Reading the interface of a minibinder for ribonuclease VapC

The starting design is a 94-residue minibinder that lays a beta sheet and its N-terminal loop against helices of the target, the bacterial ribonuclease VapC. Every structure here, and every verdict on binding, comes from computation rather than measurement.

Target sequence: MTNEAFQSDGSRTSALIAIMQNEPDRRRFNELIEAAAATYVSAATLLETRMVLFARSGDSAVLALDAFLLKSRMIVMEVSPHIADIAFDAYRRYGKVRGRGAVLNYGDCFSYALAKHLAAPLLFKGRDFSKTDIRSAADERTEHHRPADP

Starting binder sequence: DRFLIFRIYPVDADKMSPEELKEFLEKVKEEYLELVKEGDDVSEIVVYVPAKDGVIAFLFSTDDDGKISMSLEFYRKDDDGKLVVEESEDFDLN

Computed backbone of the complex, before any changes:
Amino acid sequence: MTNEAFQSDGSRTSALIAIMQNEPDRRRFNELIEAAAATYVSAATLLETRMVLFARSGDSAVLALDAFLLKSRMIVMEVSPHIADIAFDAYRRYGKVRGRGAVLNYGDCFSYALAKHLAAPLLFKGRDFSKTDIRSAADERTEHHRPADP
Amino acid sequence: DRFLIFRIYPVDADKMSPEELKEFLEKVKEEYLELVKEGDDVSEIVVYVPAKDGVIAFLFSTDDDGKISMSLEFYRKDDDGKLVVEESEDFDLN
Repeated sequence: MTNEAFQSDGSRTSALIAIMQNEPDRRRFNELIEAAAATYVSAATLLETRMVLFARSGDSAVLALDAFLLKSRMIVMEVSPHIADIAFDAYRRYGKVRGRGAVLNYGDCFSYALAKHLAAPLLFKGRDFSKTDIRSAADERTEHHRPADP
Repeated sequence: DRFLIFRIYPVDADKMSPEELKEFLEKVKEEYLELVKEGDDVSEIVVYVPAKDGVIAFLFSTDDDGKISMSLEFYRKDDDGKLVVEESEDFDLN
């Protein structure tokens, strides 16, 4: 039995946003969530996702997200002091405050911290986490992608 | 392996005509039937449509005998702000 954690950061390209906004990558993310033994999201990431959906489509979109979380049995994880310590370490290493080509914003640090805490890969869209030491759930599951018949 | 397809319709249901909703649901049904024909691991499609005071979920599914059905759930928040669901009967689509 494999316990894998999937996280979505609060960016507009996050995996949860892709699912709820019917983006092209939605099917792949759905497949990865269903294949996982368990899926997790930081409470901070959930708040950011709700804020994005609310701004775009109002309370009904937030309610649909809540229904999706219930049906997928996604586990919402609290932000403990320990998680905050890990998130700050991520910010120090990869955050924008250093004025370099940093890749993680404030919200990303919570997704990073949860994946590190659980020793699990992260489900994310785009390339923001690819420059970190976090494993990508989407990249590790290449055998779930069946060869296409052109 | 099984997976769900989730969708949010981008417009408020109060602004959508019944004809537009019907056409959209027919497209979802056609997509579901195509996936079932391929024998893939899709077990259910859930389409969320915003509505006044809640969200309507349209669920297309297949049982162990290969019977295709659709059902509805209505999601809303109660007076305490808790998520509640109301379910309807299944409809045979075969």

The binder's Tyr48, Pro50, Val55, Tyr75, Lys77 and Leu83 cover a helical face formed by target Ser60, Leu63, Ala64, Asp66 and Ala67, while binder Glu73 makes a salt bridge with target Lys71. Near the binder's N-terminus, Phe3 rests on target Glu31 and Glu34, Phe6 on target Phe68, and Ile8 on target Met20. All replacements are in the binder, and each mutant is compared with the parent sequence, meaning the best design so far.

What does Glu31Lys + Lys77Arg do? Predicted binding is about the same, so the parent sequence stays. Binder Arg77 keeps the lysine's contact with target Leu63 and adds salt bridges to target Asp59 and Asp66. Binder position 31 goes from grazing target Arg27 to lying against target Ala148 and Asp149, and the pose shifts. Extra salt bridges need not pay, perhaps because exposed charges are already well solvated.

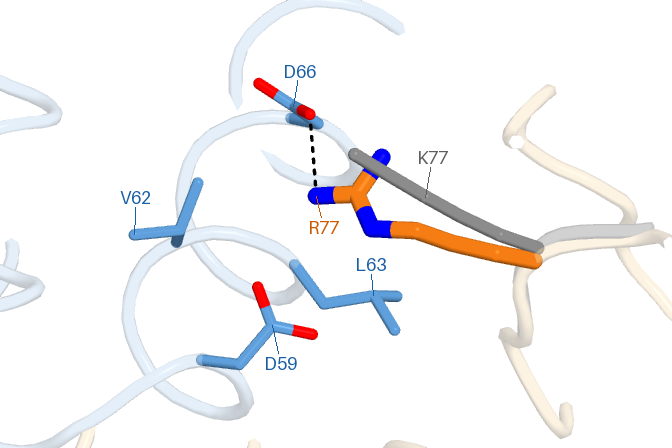
Lys77Arg beside target Asp59, Leu63 and Asp66, with the old side chain gray, the new one orange and target residues blue. These views use one predicted model apiece and draw its polar contacts as dashes; the discussion ignores those that don't recur across predictions.

How does Leu35Glu + Val55Tyr fare? This mutant is predicted to bind worse and has no reliable pose. Binder Val55 sits against target Ser60, Leu63 and Ala64, where tyrosine may be too bulky. Binder Leu35 only brushes target Arg27, but its replacement could contribute too.

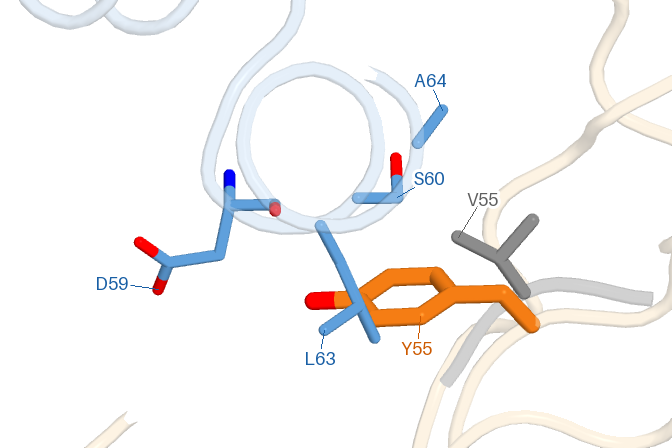
Val55Tyr laid onto the parent pose, near target Ser60, Leu63 and Ala64.

What follows from Phe6Met + Glu73Leu? The prediction is far worse binding, with no dependable placement. Leucine cannot reproduce the salt bridge to target Lys71, and methionine lacks the ring that meets target Phe68. Either loss could be responsible.

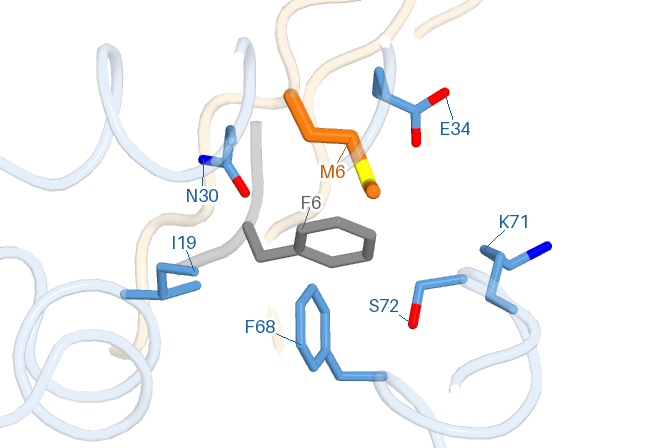
Phe6Met overlaid on the parent pose, near target Ile19, Phe68 and Lys71.

What about Tyr75Met alone? It is predicted to bind worse. The binder's tyrosine covers target Leu63 and Ala67, and although the mutant's pose is uncertain, a flexible chain plausibly covers that patch less well than a broad ring.

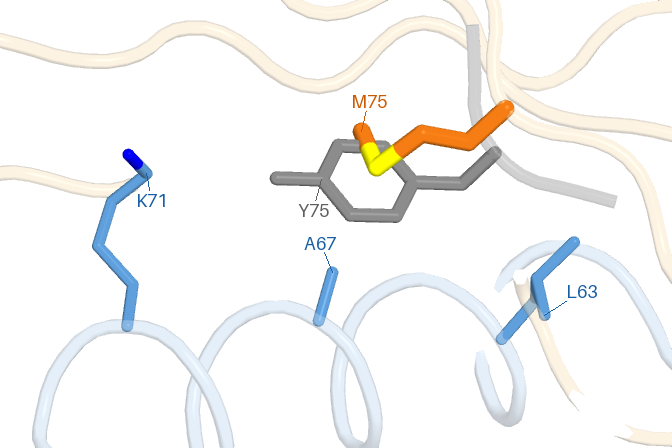
Tyr75Met laid onto the parent pose, beside target Leu63, Ala67 and Lys71.

How does Tyr48Leu compare? Predicted binding hardly moves, and the replacement is not kept. Leucine preserves the contact with target Ala67 and also reaches target Phe68, suggesting that a nonpolar side chain can serve here without a ring or hydroxyl.

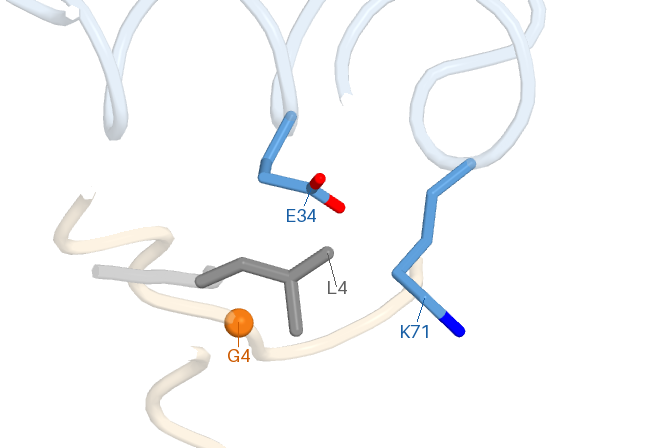
Leu4Gly, from the mutant that follows, overlaid on the parent pose near target Glu34 and Lys71.

What happens with Leu4Gly + Glu73Asp, which in the run comes just before Tyr48Leu? It is predicted to bind far worse, and its position is unresolved. Aspartate keeps the charge but may be too short to reach target Lys71. Binder Leu4 only skims target Asn30, Glu34 and Lys71, yet glycine could loosen its loop, so the cause remains open.

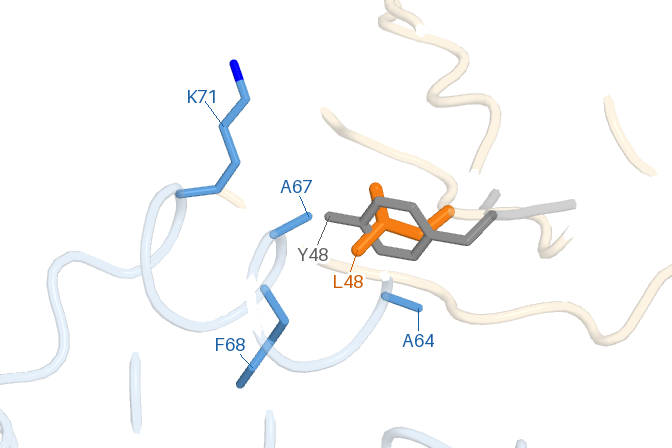
Tyr48Leu, discussed above, beside target Ala64, Ala67 and Phe68.

What does Tyr75His do? Far worse binding is predicted, without a trustworthy pose. Histidine offers a ring, but a smaller and more polar one. Together with the methionine result, this suggests that target Leu63 and Ala67 favor tyrosine's broad, largely nonpolar face.

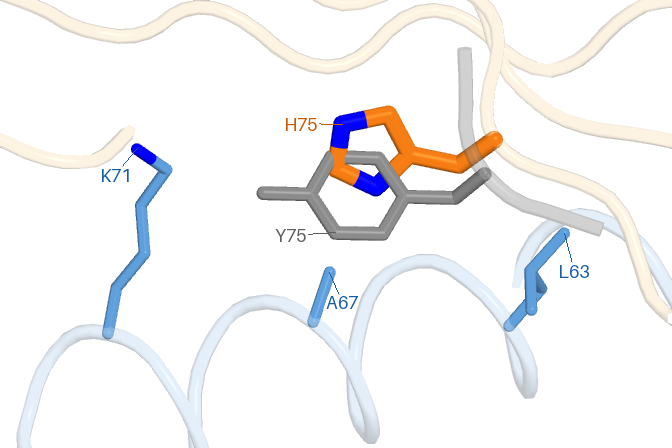
Tyr75His beside target Leu63, Ala67 and Lys71.

How does Phe3Asn + Arg76Leu turn out? The pair is predicted to bind far worse, and its contacts cannot be assigned. Asparagine offers less surface than the ring lying against target Glu31 and Glu34. Binder Arg76 scarcely meets target Leu63, though an effect of its replacement cannot be excluded.

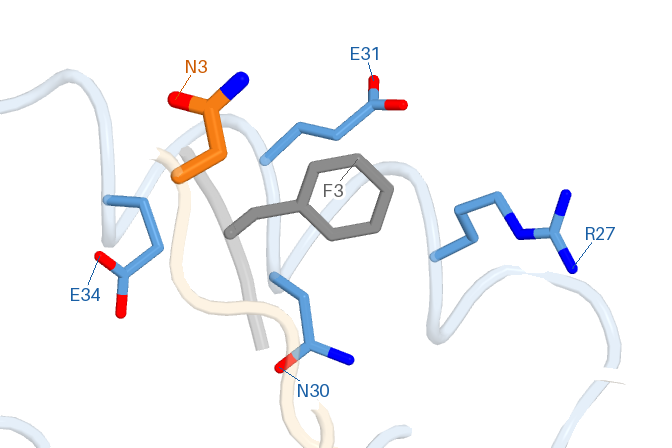
Phe3Asn laid onto the parent pose, near target Asn30, Glu31 and Glu34.

Does Ile8Val change anything? Predicted binding is essentially level, and the parent sequence stands. Valine still rests on target Met20, so the missing carbon seems dispensable. Elsewhere, salt bridges form to target Arg26 and Arg27, while binder Leu83 loses touch with target Leu63.

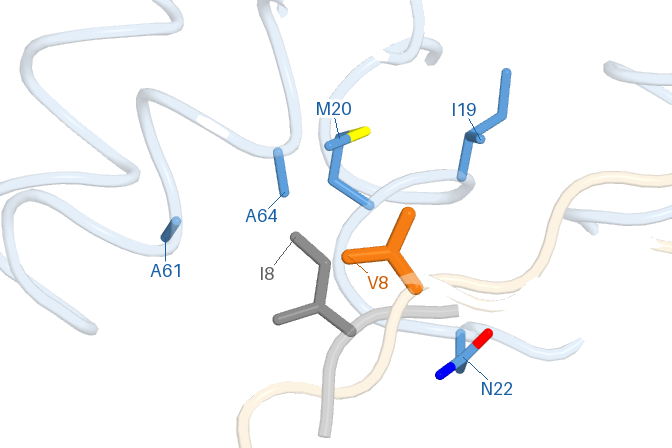
Ile8Val beside target Ile19, Met20 and Asn22.

What comes of Leu4Phe + Leu35Ala? This mutant is predicted to bind worse. Binder Phe4 settles against target Glu34, which leucine only skims, and binder Ala35 grazes target Arg27 as its predecessor does. These contacts do not explain the decline.

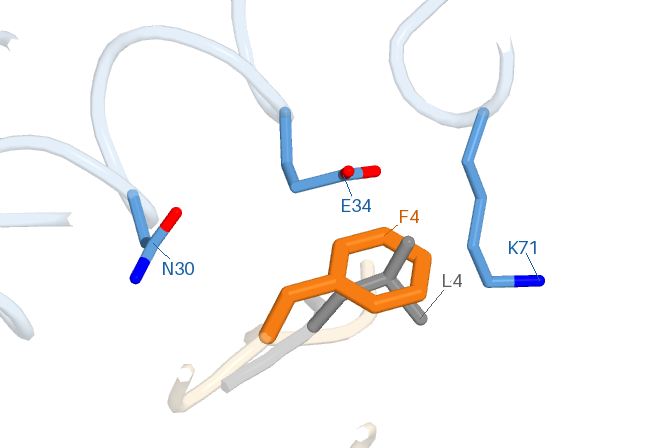
Leu4Phe beside target Asn30, Glu34 and Lys71.

And Phe3Tyr + Leu4Tyr? The prediction is about even, so neither is kept. Binder Tyr3 retains target Glu31 but loses Glu34, while binder Tyr4 lies against target Glu34 and Lys71 and makes a backbone hydrogen bond with target Asn30. Binder Val55 loses target Ala64, and the gains and losses may cancel.

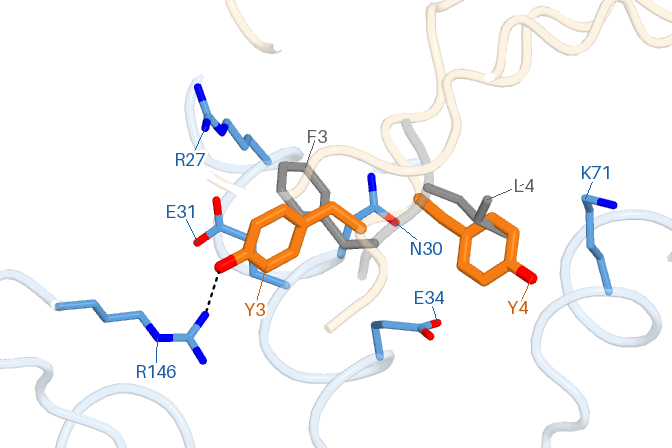
Phe3Tyr + Leu4Tyr near target Asn30, Glu31, Glu34 and Lys71.

What is the effect of Leu83Gln? Predicted binding is worse, and no clear pose emerges. The binder's leucine lies against target Leu63 and Asp66, and a polar amide is probably a poorer partner for the target's leucine.

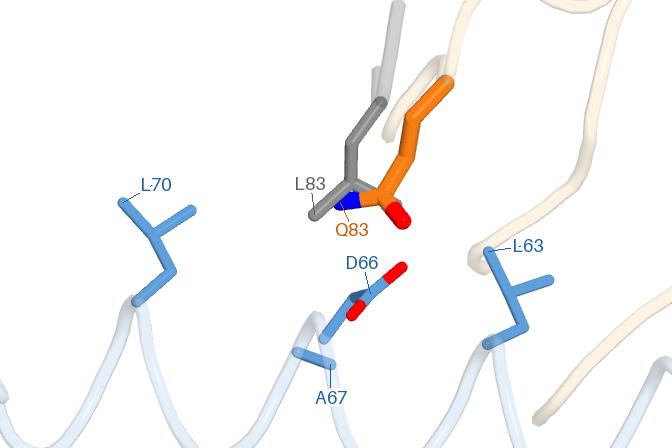
Leu83Gln beside target Leu63, Asp66, Ala67 and Leu70.

How does Val55Phe + Leu59Glu compare? It is predicted to bind far worse, with its placement in doubt. A ring may again crowd valine's site on target Ser60, Leu63 and Ala64. However, binder Leu59 hardly reaches target Lys71, and a charge there might instead disturb the binder's own sheet.

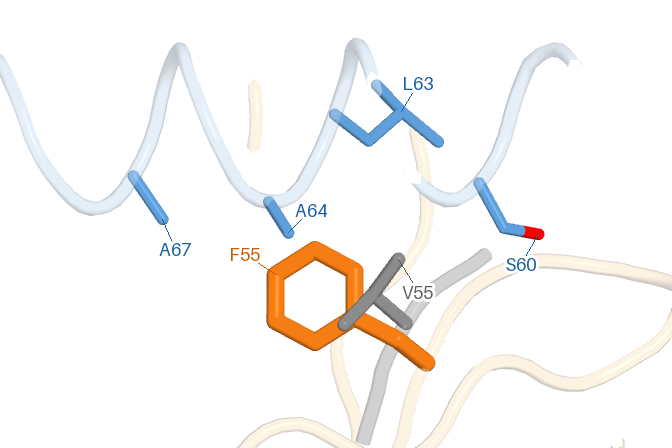
Val55Phe beside target Ser60, Leu63 and Ala64.

What does Pro50Ser do? It is predicted to bind better and becomes the parent sequence. Serine keeps proline's contact with target Ser60 and adds target Leu63. The pose shifts: binder Phe3 and Phe6 gain backbone hydrogen bonds with target Glu34 and Arg26 respectively, while binder Val55 leaves target Ser60 and Ala64. Removing proline's backbone constraint may let the sheet settle differently.

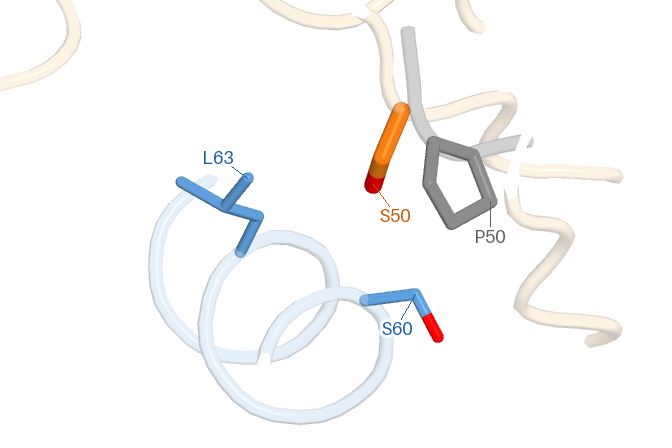
Pro50Ser beside target Ser60 and Leu63, with the old binder laid onto the new pose.

What happens with Arg2Leu? Binding is predicted to be far worse, and the mutant cannot be placed reliably. Binder Arg2 makes only glancing contact with target Glu34, so packing explains little. Lost attraction to that acidic part of the target is a plausible cause.

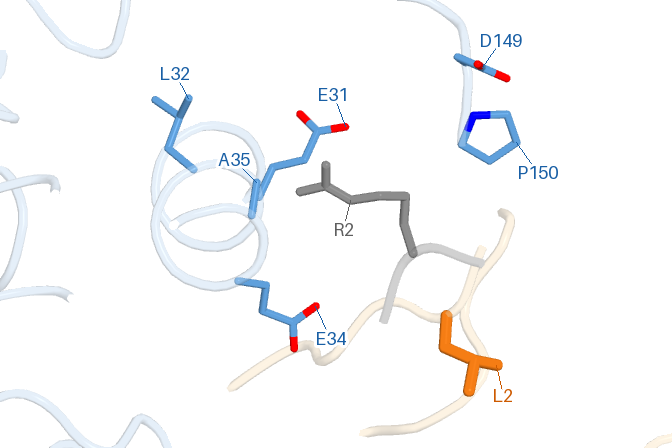
Arg2Leu overlaid on the parent pose, near target Glu31, Glu34 and Asp149.

How does Glu44Gln + Ala51Lys fare? Better binding is predicted, and both replacements carry forward. Binder position 44 gives up a faint contact with target Lys71, and binder position 51 gains one with target Leu63. Elsewhere, binder Pro10 now rests on target Ala61 and binder Glu73 lies against target Lys71. The benefit may be indirect, and neither replacement can be credited alone.

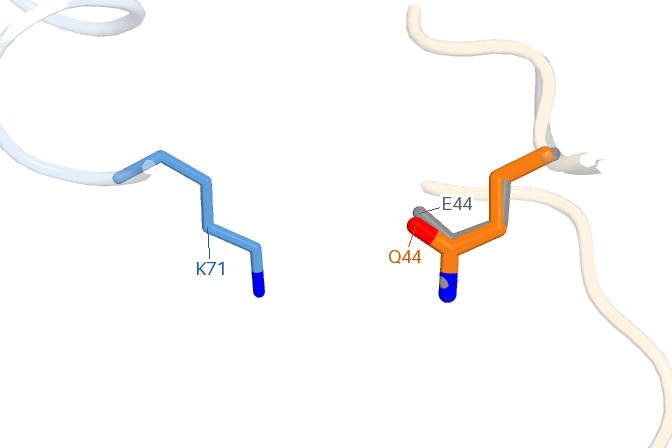
Glu44Gln beside target Lys71.

What follows from Phe3Met + Phe6Leu? This mutant is predicted to bind better and takes over as the parent sequence. Binder Phe3, by now against target Phe68, Lys71 and Ser72, gives way to a methionine that just brushes target Glu34 and Lys71. Binder Leu6 keeps the backbone hydrogen bond with target Arg26, while its packing moves from that residue to target Arg27. Binder Ser50 also loses target Leu63, so the contacts do not readily explain the gain.

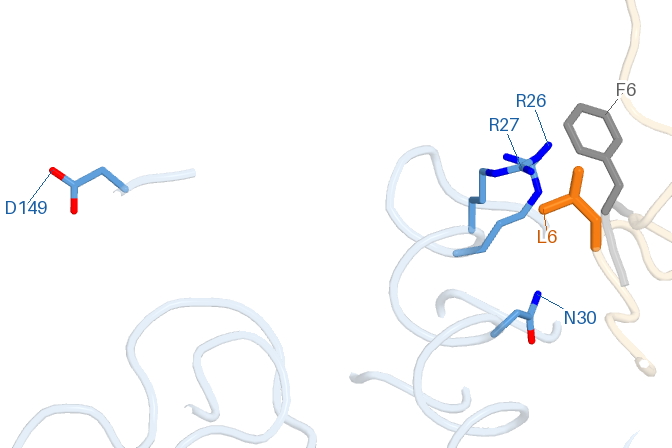
Phe6Leu beside target Arg26, Arg27 and Asn30.

What does Tyr75Lys + Leu83Lys do? It is predicted to bind far worse, with no credible pose. In the parent sequence, Tyr75 covers target Ala67 and Leu70, and Leu83 covers target Leu63, Asp66 and Ala67. Neighboring positive charges probably suit this mostly nonpolar patch poorly, despite the aspartate.

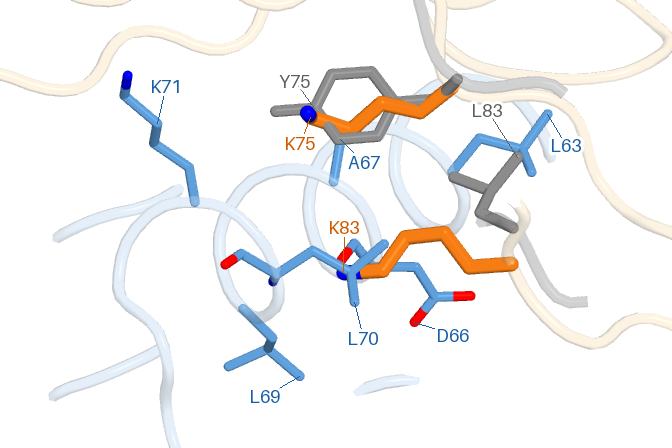
Tyr75Lys + Leu83Lys laid onto the parent pose, near target Leu63, Asp66, Ala67 and Leu70.

The best design overall carries Phe3Met + Phe6Leu + Glu44Gln + Pro50Ser + Ala51Lys. It is predicted to bind far better than the start, and its interface is modelled with confidence.

Final binder sequence: DRMLILRIYPVDADKMSPEELKEFLEKVKEEYLELVKEGDDVSQIVVYVSKKDGVIAFLFSTDDDGKISMSLEFYRKDDDGKLVVEESEDFDLN

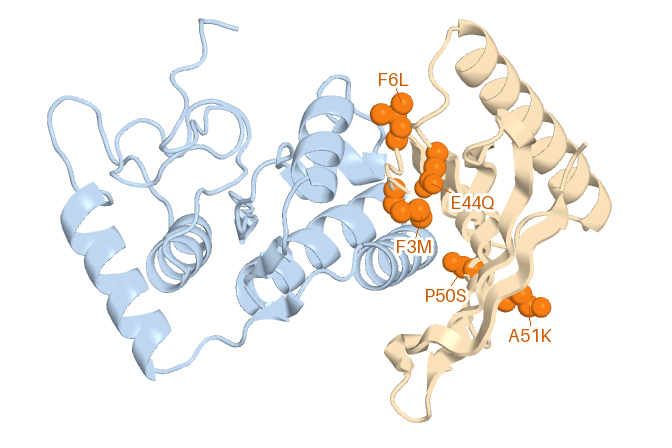
The final complex, with the target pale blue, the binder pale orange and side chains that differ from the start as orange spheres.

The predictions favor a binder that covers the target helix from Ser60 to Lys71 with mostly nonpolar side chains. The clearest preferences are tyrosine at binder position 75, leucine at 83 and serine over proline at 50, while leucine is tolerated at 48 and valine at 8. A compact Val55 and a Glu73 paired with target Lys71 also look worth keeping in the binder, though that evidence comes from paired replacements.

Along target Arg26 to Glu34, the predictions favor a binder loop that makes backbone hydrogen bonds and keeps Arg2, which ends up in a salt bridge with target Glu34. Binder Met3 with Leu6, and Gln44 with Lys51, are supported only as pairs. The changes to avoid in the binder are polar or charged replacements at 75 and 83, loss of the arginine at 2 and, less certainly, large rings at 55 or a shorter or uncharged side chain at 73.